A binder for this site on the DUF7674 domain-containing protein from Flavobacteriaceae faces a mixed surface. Tryptophans and aliphatic side chains lie among acids, lysines and asparagines on a largely helical face, so covering the nonpolar groups risks burying polar ones without partners.

Target sequence: MFLSLNIVCNMKIKKIDIIFQESEVEQVFQKLISDWNELTDFYNKEVKFDYEDPSDRLAYIDIADISRFIVDKKKLGQTENFETFFKNVEELMIFGDDYVKNLIVVGLFEGIQNIGGSEIDYYKSFDKWLKTNSLKAWKNLIDSWEGLDWKKTN

Starting nanobody (VHH) sequence: QVQLVESGGGLVQAGGSLRLSCAASGYTFSLLGFGWFRQAPGKEREGVAAMRWIDGSTLYADSVKGRFTISRDKGKNTVYLQMDSLKPEDTATYYCAALYLTSDFGVEIQWGQGTQVTVSS

Co-folded model of the target and the binder:
Amino acid sequence: MFLSLNIVCNMKIKKIDIIFQESEVEQVFQKLISDWNELTDFYNKEVKFDYEDPSDRLAYIDIADISRFIVDKKKLGQTENFETFFKNVEELMIFGDDYVKNLIVVGLFEGIQNIGGSEIDYYKSFDKWLKTNSLKAWKNLIDSWEGLDWKKTN
Amino acid sequence: QVQLVESGGGLVQAGGSLRLSCAASGYTFSLLGFGWFRQAPGKEREGVAAMRWIDGSTLYADSVKGRFTISRDKGKNTVYLQMDSLKPEDTATYYCAALYLTSDFGVEIQWGQGTQVTVSS
């Protein structure tokens, strides 16, 4: 996320475009938290309220908090809402633009894998909730970092 | 489209140091990481070092641990390979590679053109 200041500058957009982009980001988070009261409370109390100006929102910092929430629930075995949550993630990956797709994969999924680390079995234990696109992205993240064997050549 | 520009190769005596650079440009979505690879004549290309872009974590081949360091420049899409205590067996063409996410959630690799490192006795 700290590296994204240059990405934000390279995606530099007018104030109107920034407001539009912020509206889309809020819709992503509203989709992610839907149908899960405890996550919605966490988001509203711990994630969302720290921004005085909507244009200051850093989605990659916010999504990392969601990743931590998911890891904490996984560690406690409190996964009854995971089916619906990952269904909503899959829908965001199907219908979202490249920004939304990157936020999910590089933000949410990498966040869960990094924060969870050795404390959860991210290698296989999420497979039952992951759908076509989310499973593909999830597995490709793991495979790309589990060795130095990048076999594709130009 | 990702573009990679490598520099810093050359001839150096054993025990010496070199610093390779790789600048990436042209991407508009998720850059997952960078890797340095090398290929000596008659050998298969082998991974040397990699860095995950989002958190800066690193991975090294056993043959270079403690001698080589992958790093990045703050605020730039540039990665470096600091090579210290070089040995003749480090002689190879060194390639940087960028790992990035495609819109269909595949992973693509873009390779640089390579830069020669020659370590003399």

All structures and binding effects described here were predicted by computation, not measured. Numbering is sequential along each chain rather than by an antibody scheme. At each step, substitutions were made in the best nanobody so far, called the reference. Substituted residues belong to the binder, and the partners they touch belong to the target.

## Step 1: I54S/L99R

In the starting design, Ile54 in CDR2 lay against Val106, and Leu99 in CDR3 against Ser144 and Trp150. I54S/L99R was predicted to improve binding and became the reference. Ser54 hydrogen-bonded to Glu110, while Arg99 kept the leucine's contacts and added a hydrogen bond to the Ser144 backbone. Either new polar interaction could have contributed.

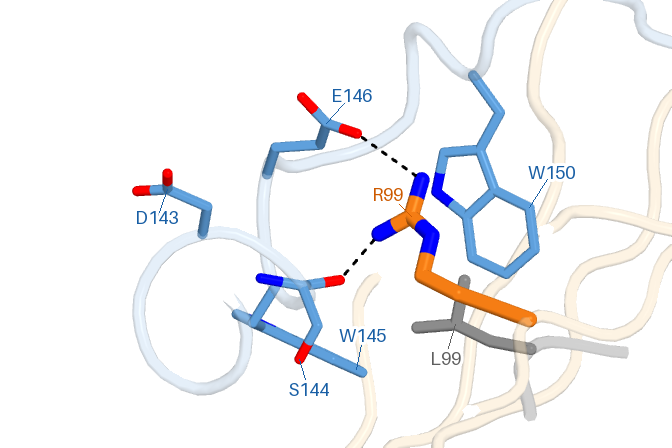
L99R near target Ser144, Trp145 and Trp150, with the old side chain gray, the new one orange and target residues blue. In every panel, a dashed line is a polar contact in that particular model; the text counts only contacts that most of the models share.

## Step 2: R99L/V107A

R99L/V107A removed the arginine bonded to Ser144 and shortened a CDR3 valine that rested on Asn140. Predicted affinity fell, and the reference was kept. Leu99 retained only the packing on Ser144, Ala107 merely grazed Asn140 and Ser144, and binder Leu59 lost Gly147. Both substitutions reduced contact, so the cost may have been shared.

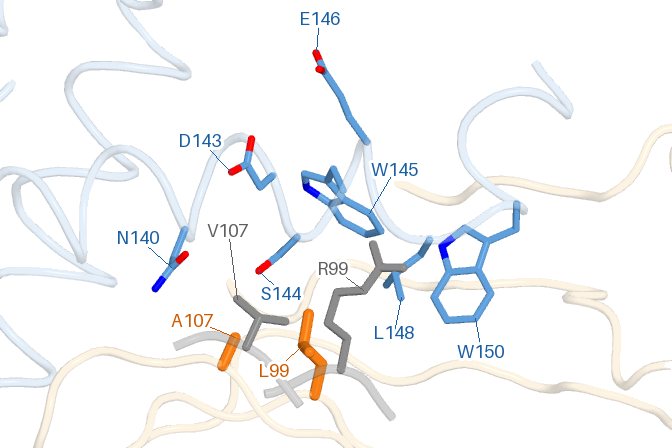
R99L/V107A with target Asn140, Ser144 and Trp150.

## Step 3: F29A/G33S

F29A/G33S altered two CDR1 residues with only marginal contacts, Phe29 to Asp98 and Asn102, and Gly33 to Trp150. The pair was predicted to be strongly advantageous and was carried forward. Ala29 remained peripheral, but Ser33 packed against Trp145. Binder Tyr27 and Ser54 gained hydrogen bonds to Asn102 and Asn114, respectively, and binder Leu32 met Leu141, although binder Arg52 lost a salt bridge to Glu110. Removing the ring, adding the serine, or both may have let CDR1 settle more closely.

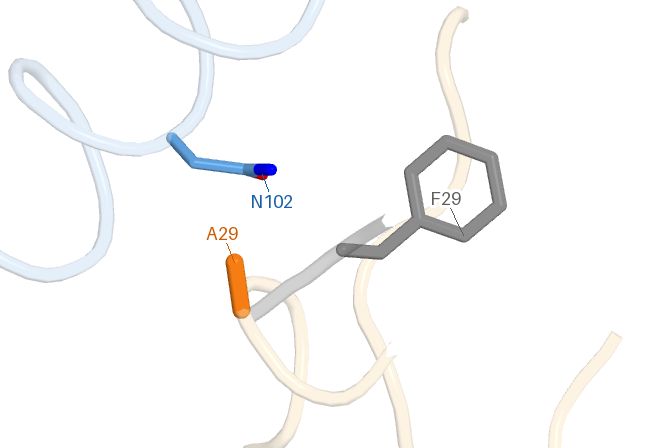
F29A near target Asn102, with the old binder laid onto the new pose.

## Step 4: F34R/I109L

Phe34 in CDR1 had no stable target contact, and Ile109 in CDR3 touched Asn154 in the target's terminal loop. With F34R/I109L, predicted affinity rose, making this variant the reference. Leu109 lay against Thr153, while Arg34 also made no lasting contact. Leucine may have fitted the loop better, but an indirect effect of Arg34 could not be excluded.

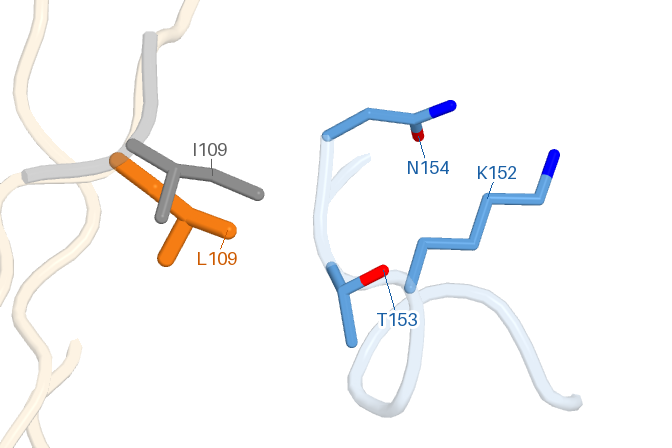
I109L beside target Lys152, Thr153 and Asn154.

## Step 5: M51W/R99V

M51W/R99V replaced a CDR2 methionine that brushed Trp145 and the arginine that now hydrogen-bonded to the backbone of Asp149, Trp150 and Lys152. The pair was predicted to be severely damaging and was discarded. No reliable binding geometry emerged. Valine cannot supply those side-chain hydrogen bonds, and tryptophan may have crowded CDR2.

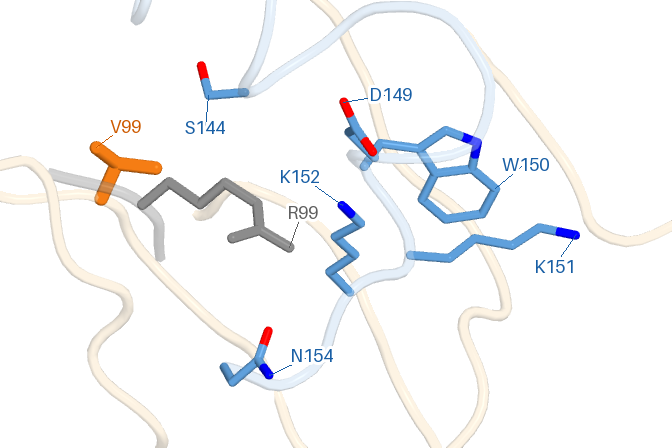
R99V near target Asp149, Trp150 and Lys152, with the variant laid onto the earlier design's pose.

## Step 6: D55F/V107A

Asp55 in CDR2 only skimmed Asn114, whereas Val107 packed on Asn140 and Ser144. D55F/V107A was expected to hurt binding greatly, so the reference stood. Phe55 lay across Glu110, Gly111 and Asn114, with a backbone hydrogen bond to Glu110, but Ala107 lost Ser144. Despite gains elsewhere, binder Ser33 left Trp145, and framework Phe37 and Arg45 left Thr153. The added contacts apparently did not offset these losses, perhaps because the ring covered polar groups.

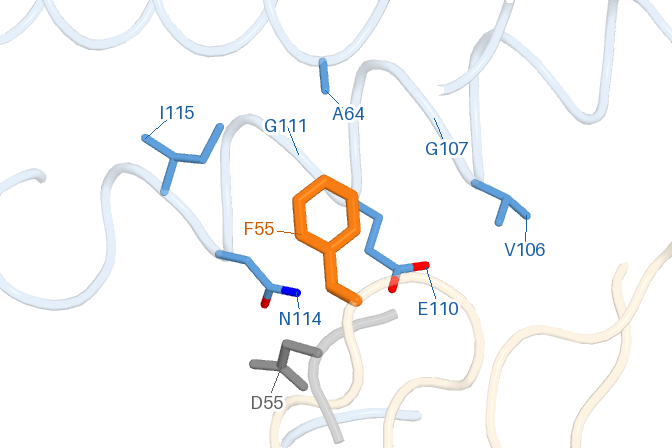
D55F with target Glu110, Gly111 and Asn114.

## Step 7: F105D/V107A

F105D/V107A combined the same valine truncation with replacement of Phe105 in CDR3. This residue nestled among Met93, Lys101, Val105, Asn133, Lys136 and Ala137, and its backbone hydrogen-bonded to Asn140. Predicted affinity fell sharply, the variant was dropped, and its complex could not be modelled with confidence. A small charged group would poorly fill a pocket lined by nonpolar side chains and lysine methylenes, though V107A may have added to the damage.

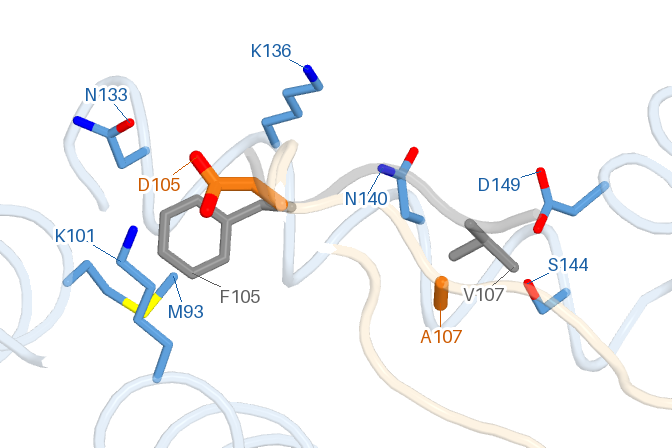
F105D/V107A with target Met93, Lys101, Lys136 and Asn140.

## Step 8: A29R/L101F

Ala29 sat at the fringe of Tyr60, Asn102 and Val106, and Leu101 in CDR3 rested on Val105. A29R/L101F was predicted to impair binding and was not retained. Arg29 reached Tyr99, and Phe101 extended its contacts to Ala137, Asn140 and Leu141. However, binder Leu32 lost Leu141, and Arg99 lost its bond to the Asp149 backbone. The larger side chains may have displaced existing interactions.

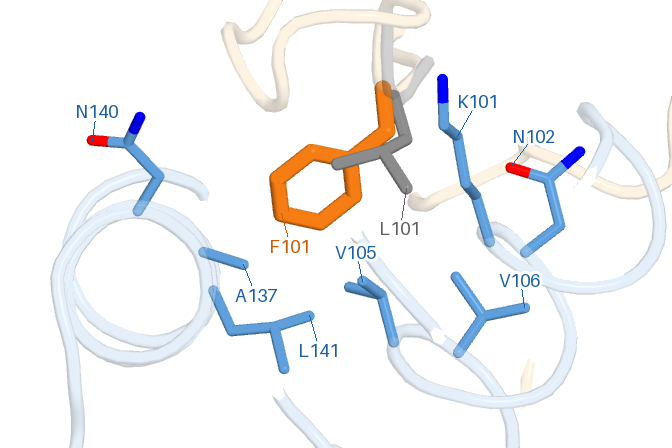
L101F among target Val105, Ala137, Asn140 and Leu141.

## Step 9: M51I/R52M

M51I/R52M changed the peripheral Met51 and its CDR2 neighbour Arg52, which hydrogen-bonded to Asn114 and lay against Trp145. A large drop in predicted affinity left the reference unchanged. Ile51 made no persistent contact, and Met52 touched Glu110 and Trp145 without the hydrogen bond. Binder Arg45, Ala50 and Ser54 also lost packing. Methionine probably mimicked arginine's aliphatic stem but not its polar tip.

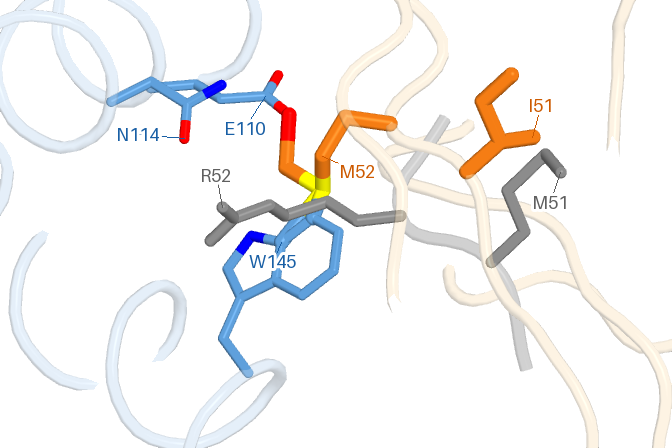
M51I/R52M near target Glu110, Asn114 and Trp145.

## Step 10: A29Y/G106Q

A29Y/G106Q enlarged two residues at the rim, Ala29 near Asn102 and CDR3 Gly106 near Lys136 and Asn140. The pair was predicted to be highly damaging and was set aside. Tyr29 found no stable partner, and Gln106 stayed marginal. Binder Arg52 regained its salt bridge to Glu110, but Leu32 lost Leu141 and Ser54 its bond to Asn114. This partly reversed the changes of step 3, suggesting that bulk at position 29 was unfavorable, although losing glycine's flexibility may also have mattered.

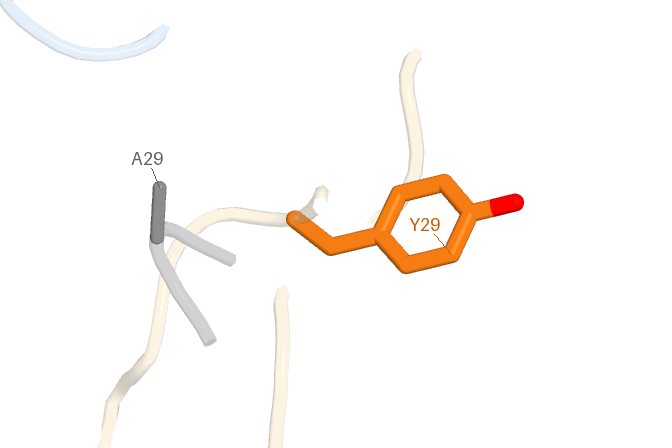
A29Y, with the old binder laid onto the new pose and no target residue close enough to be drawn.

## Step 11: R52L/S103W

Arg52 engaged Asn114 and Trp145, while Ser103 in CDR3 hydrogen-bonded to Asp98 and, through its backbone, to Lys101. R52L/S103W was predicted to impair binding severely and was rejected. The complex had no dependable arrangement from which to read contacts. Plausibly, leucine sacrificed the bond to Asn114 and tryptophan was too large for the serine's place.

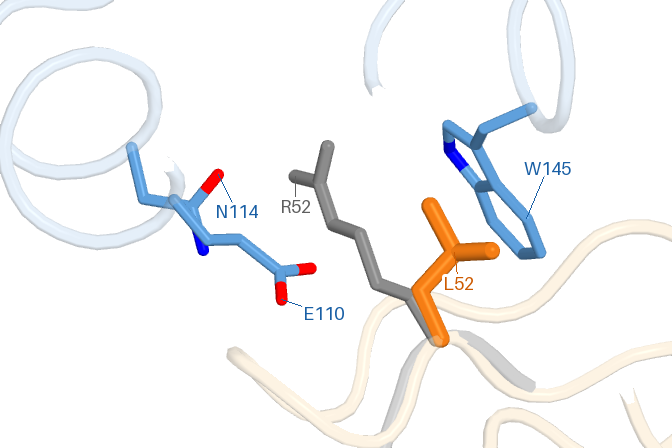
R52L near target Glu110, Asn114 and Trp145, with the variant laid onto the earlier design's pose.

## Step 12: R99L/S103D

R99L/S103D replaced the side chains that bonded to the target backbone around Trp150 and to Asp98. This combination was expected to hurt, and the reference was retained. Leu99 packed on Ser144 and Trp150 without hydrogen bonding, and binder Leu109 and Trp111 lost Thr153. Asp103 kept the backbone bond to Lys101 but brought its negative charge close to Asp98. Repulsion and lost hydrogen bonds were both likely costs.

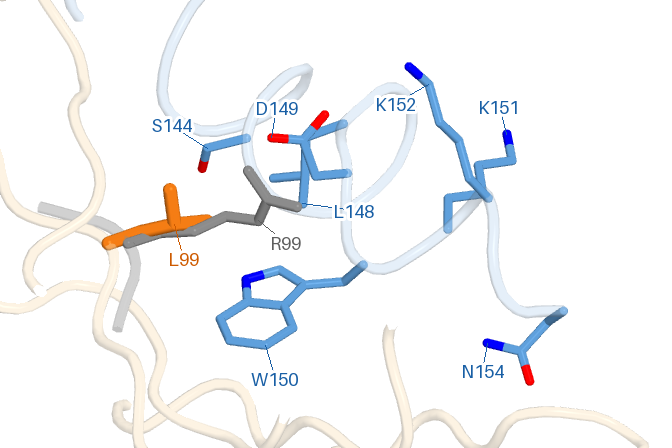
R99L near target Ser144, Asp149, Trp150 and Lys152.

## Step 13: R52Y/G106I

R52Y/G106I exchanged the arginine at Asn114 and Trp145 along with the glycine bordering Lys136 and Asn140. Predicted affinity fell steeply, and neither substitution was kept. The binder shifted on the target, with Tyr52 against Glu110 and Asn114, and Ile106 against Lys136. Binder Ser33 and Arg99 found a new partner in Glu110, but CDR1 lost contacts with Asn102, Leu141 and Trp145. One or both substitutions appeared incompatible with the earlier orientation.

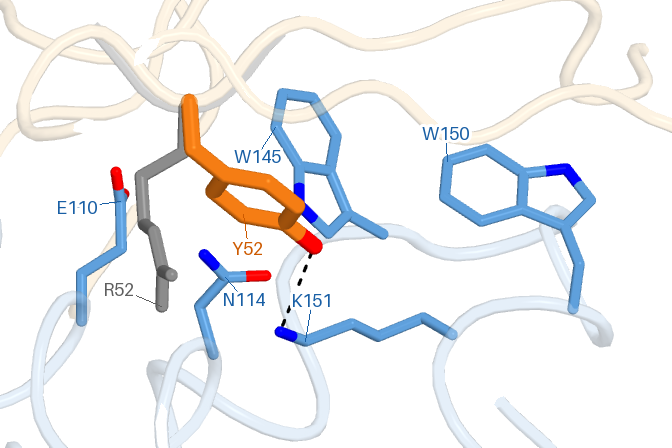
R52Y near target Glu110, Asn114 and Trp145, with the old binder laid onto the new pose.

## Step 14: T58N/L59R

In CDR2, Thr58 lightly touched Trp145, and Leu59 lay on Trp145 and Trp150. T58N/L59R was predicted to be tolerated, with about the same affinity, and did not replace the reference. Both new residues kept their predecessors' contacts. Arginine's methylene chain could probably cover the tryptophans much as leucine did.

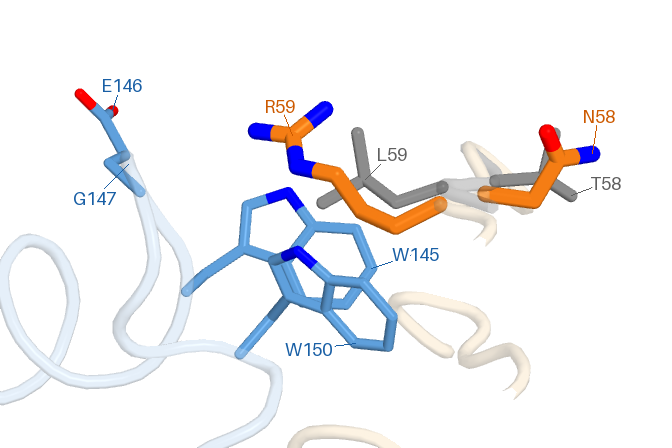
T58N/L59R beside target Trp145 and Trp150.

## Step 15: S103T/L109V

S103T/L109V made conservative changes to the serine bonded to Asp98 and Lys101 and the leucine resting on Thr153. The pair was predicted to impair binding and was not adopted. Thr103 lost the hydrogen bonds, Val109 had no steady contact, and binder Arg99 lost its bond to the Lys152 backbone. Threonine's extra methyl may have disturbed the local geometry, while valine was probably too short.

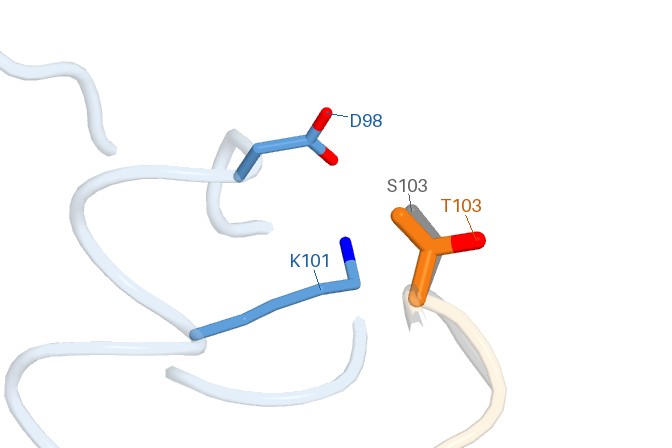
S103T near target Asp98 and Lys101.

## The final design

The best design was the reference from step 4, carrying F29A/G33S/F34R/I54S/L99R/I109L. Its interface was modelled with confidence, and its predicted binding was far better than that of the starting nanobody.

Final sequence: QVQLVESGGGLVQAGGSLRLSCAASGYTASLLSRGWFRQAPGKEREGVAAMRWSDGSTLYADSVKGRFTISRDKGKNTVYLQMDSLKPEDTATYYCAARYLTSDFGVELQWGQGTQVTVSS

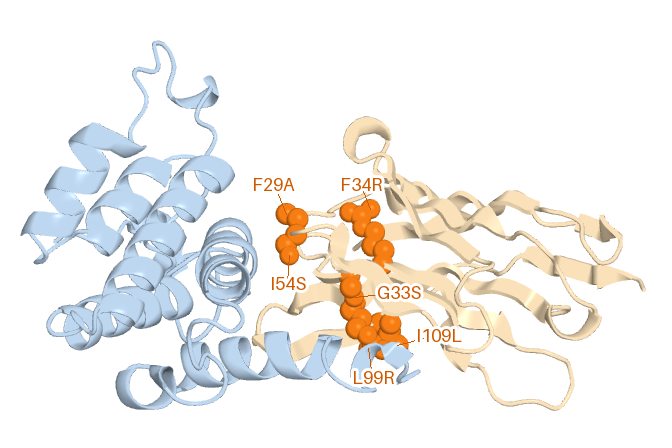
The final complex, with the target pale blue, the binder pale orange and side chains that differ from the start shown as orange spheres.

## What the target wants from a binder

Because substitutions came in pairs, preferences at single positions remain inferences. The predictions favored nonpolar cover for the target's hydrophobic patches: binder Phe105 in the pocket around Met93, Val105 and Ala137, Leu101 on Val105, and Leu32 on Leu141. Binder Ser33, Ala50 and Leu59 covered the Trp145/Trp150 patch, where arginine was also tolerated at position 59. Binder Val107 rested on Asn140 and Ser144, and Leu109 joined framework Phe37, Arg45 and Trp111 at Thr153.

At polar sites, the predictions favored hydrogen-bond donors of the right length. Long arginines at binder positions 52 and 99 reached Asn114 and the backbone around Trp150, respectively, while small serines at 54 and 103 served Glu110/Asn114 and Asp98. Binder Tyr27 bonded to Asn102, and Asp104 paired with Lys136.

The predictions argued against replacing Arg52, Arg99, Ser103 or Phe105, placing an acid beside target Asp98, enlarging Ala29 or Gly106, and shortening Val107 or Leu109. They favored preserving this network over adding bulky side chains, whose new contacts repeatedly came with losses elsewhere.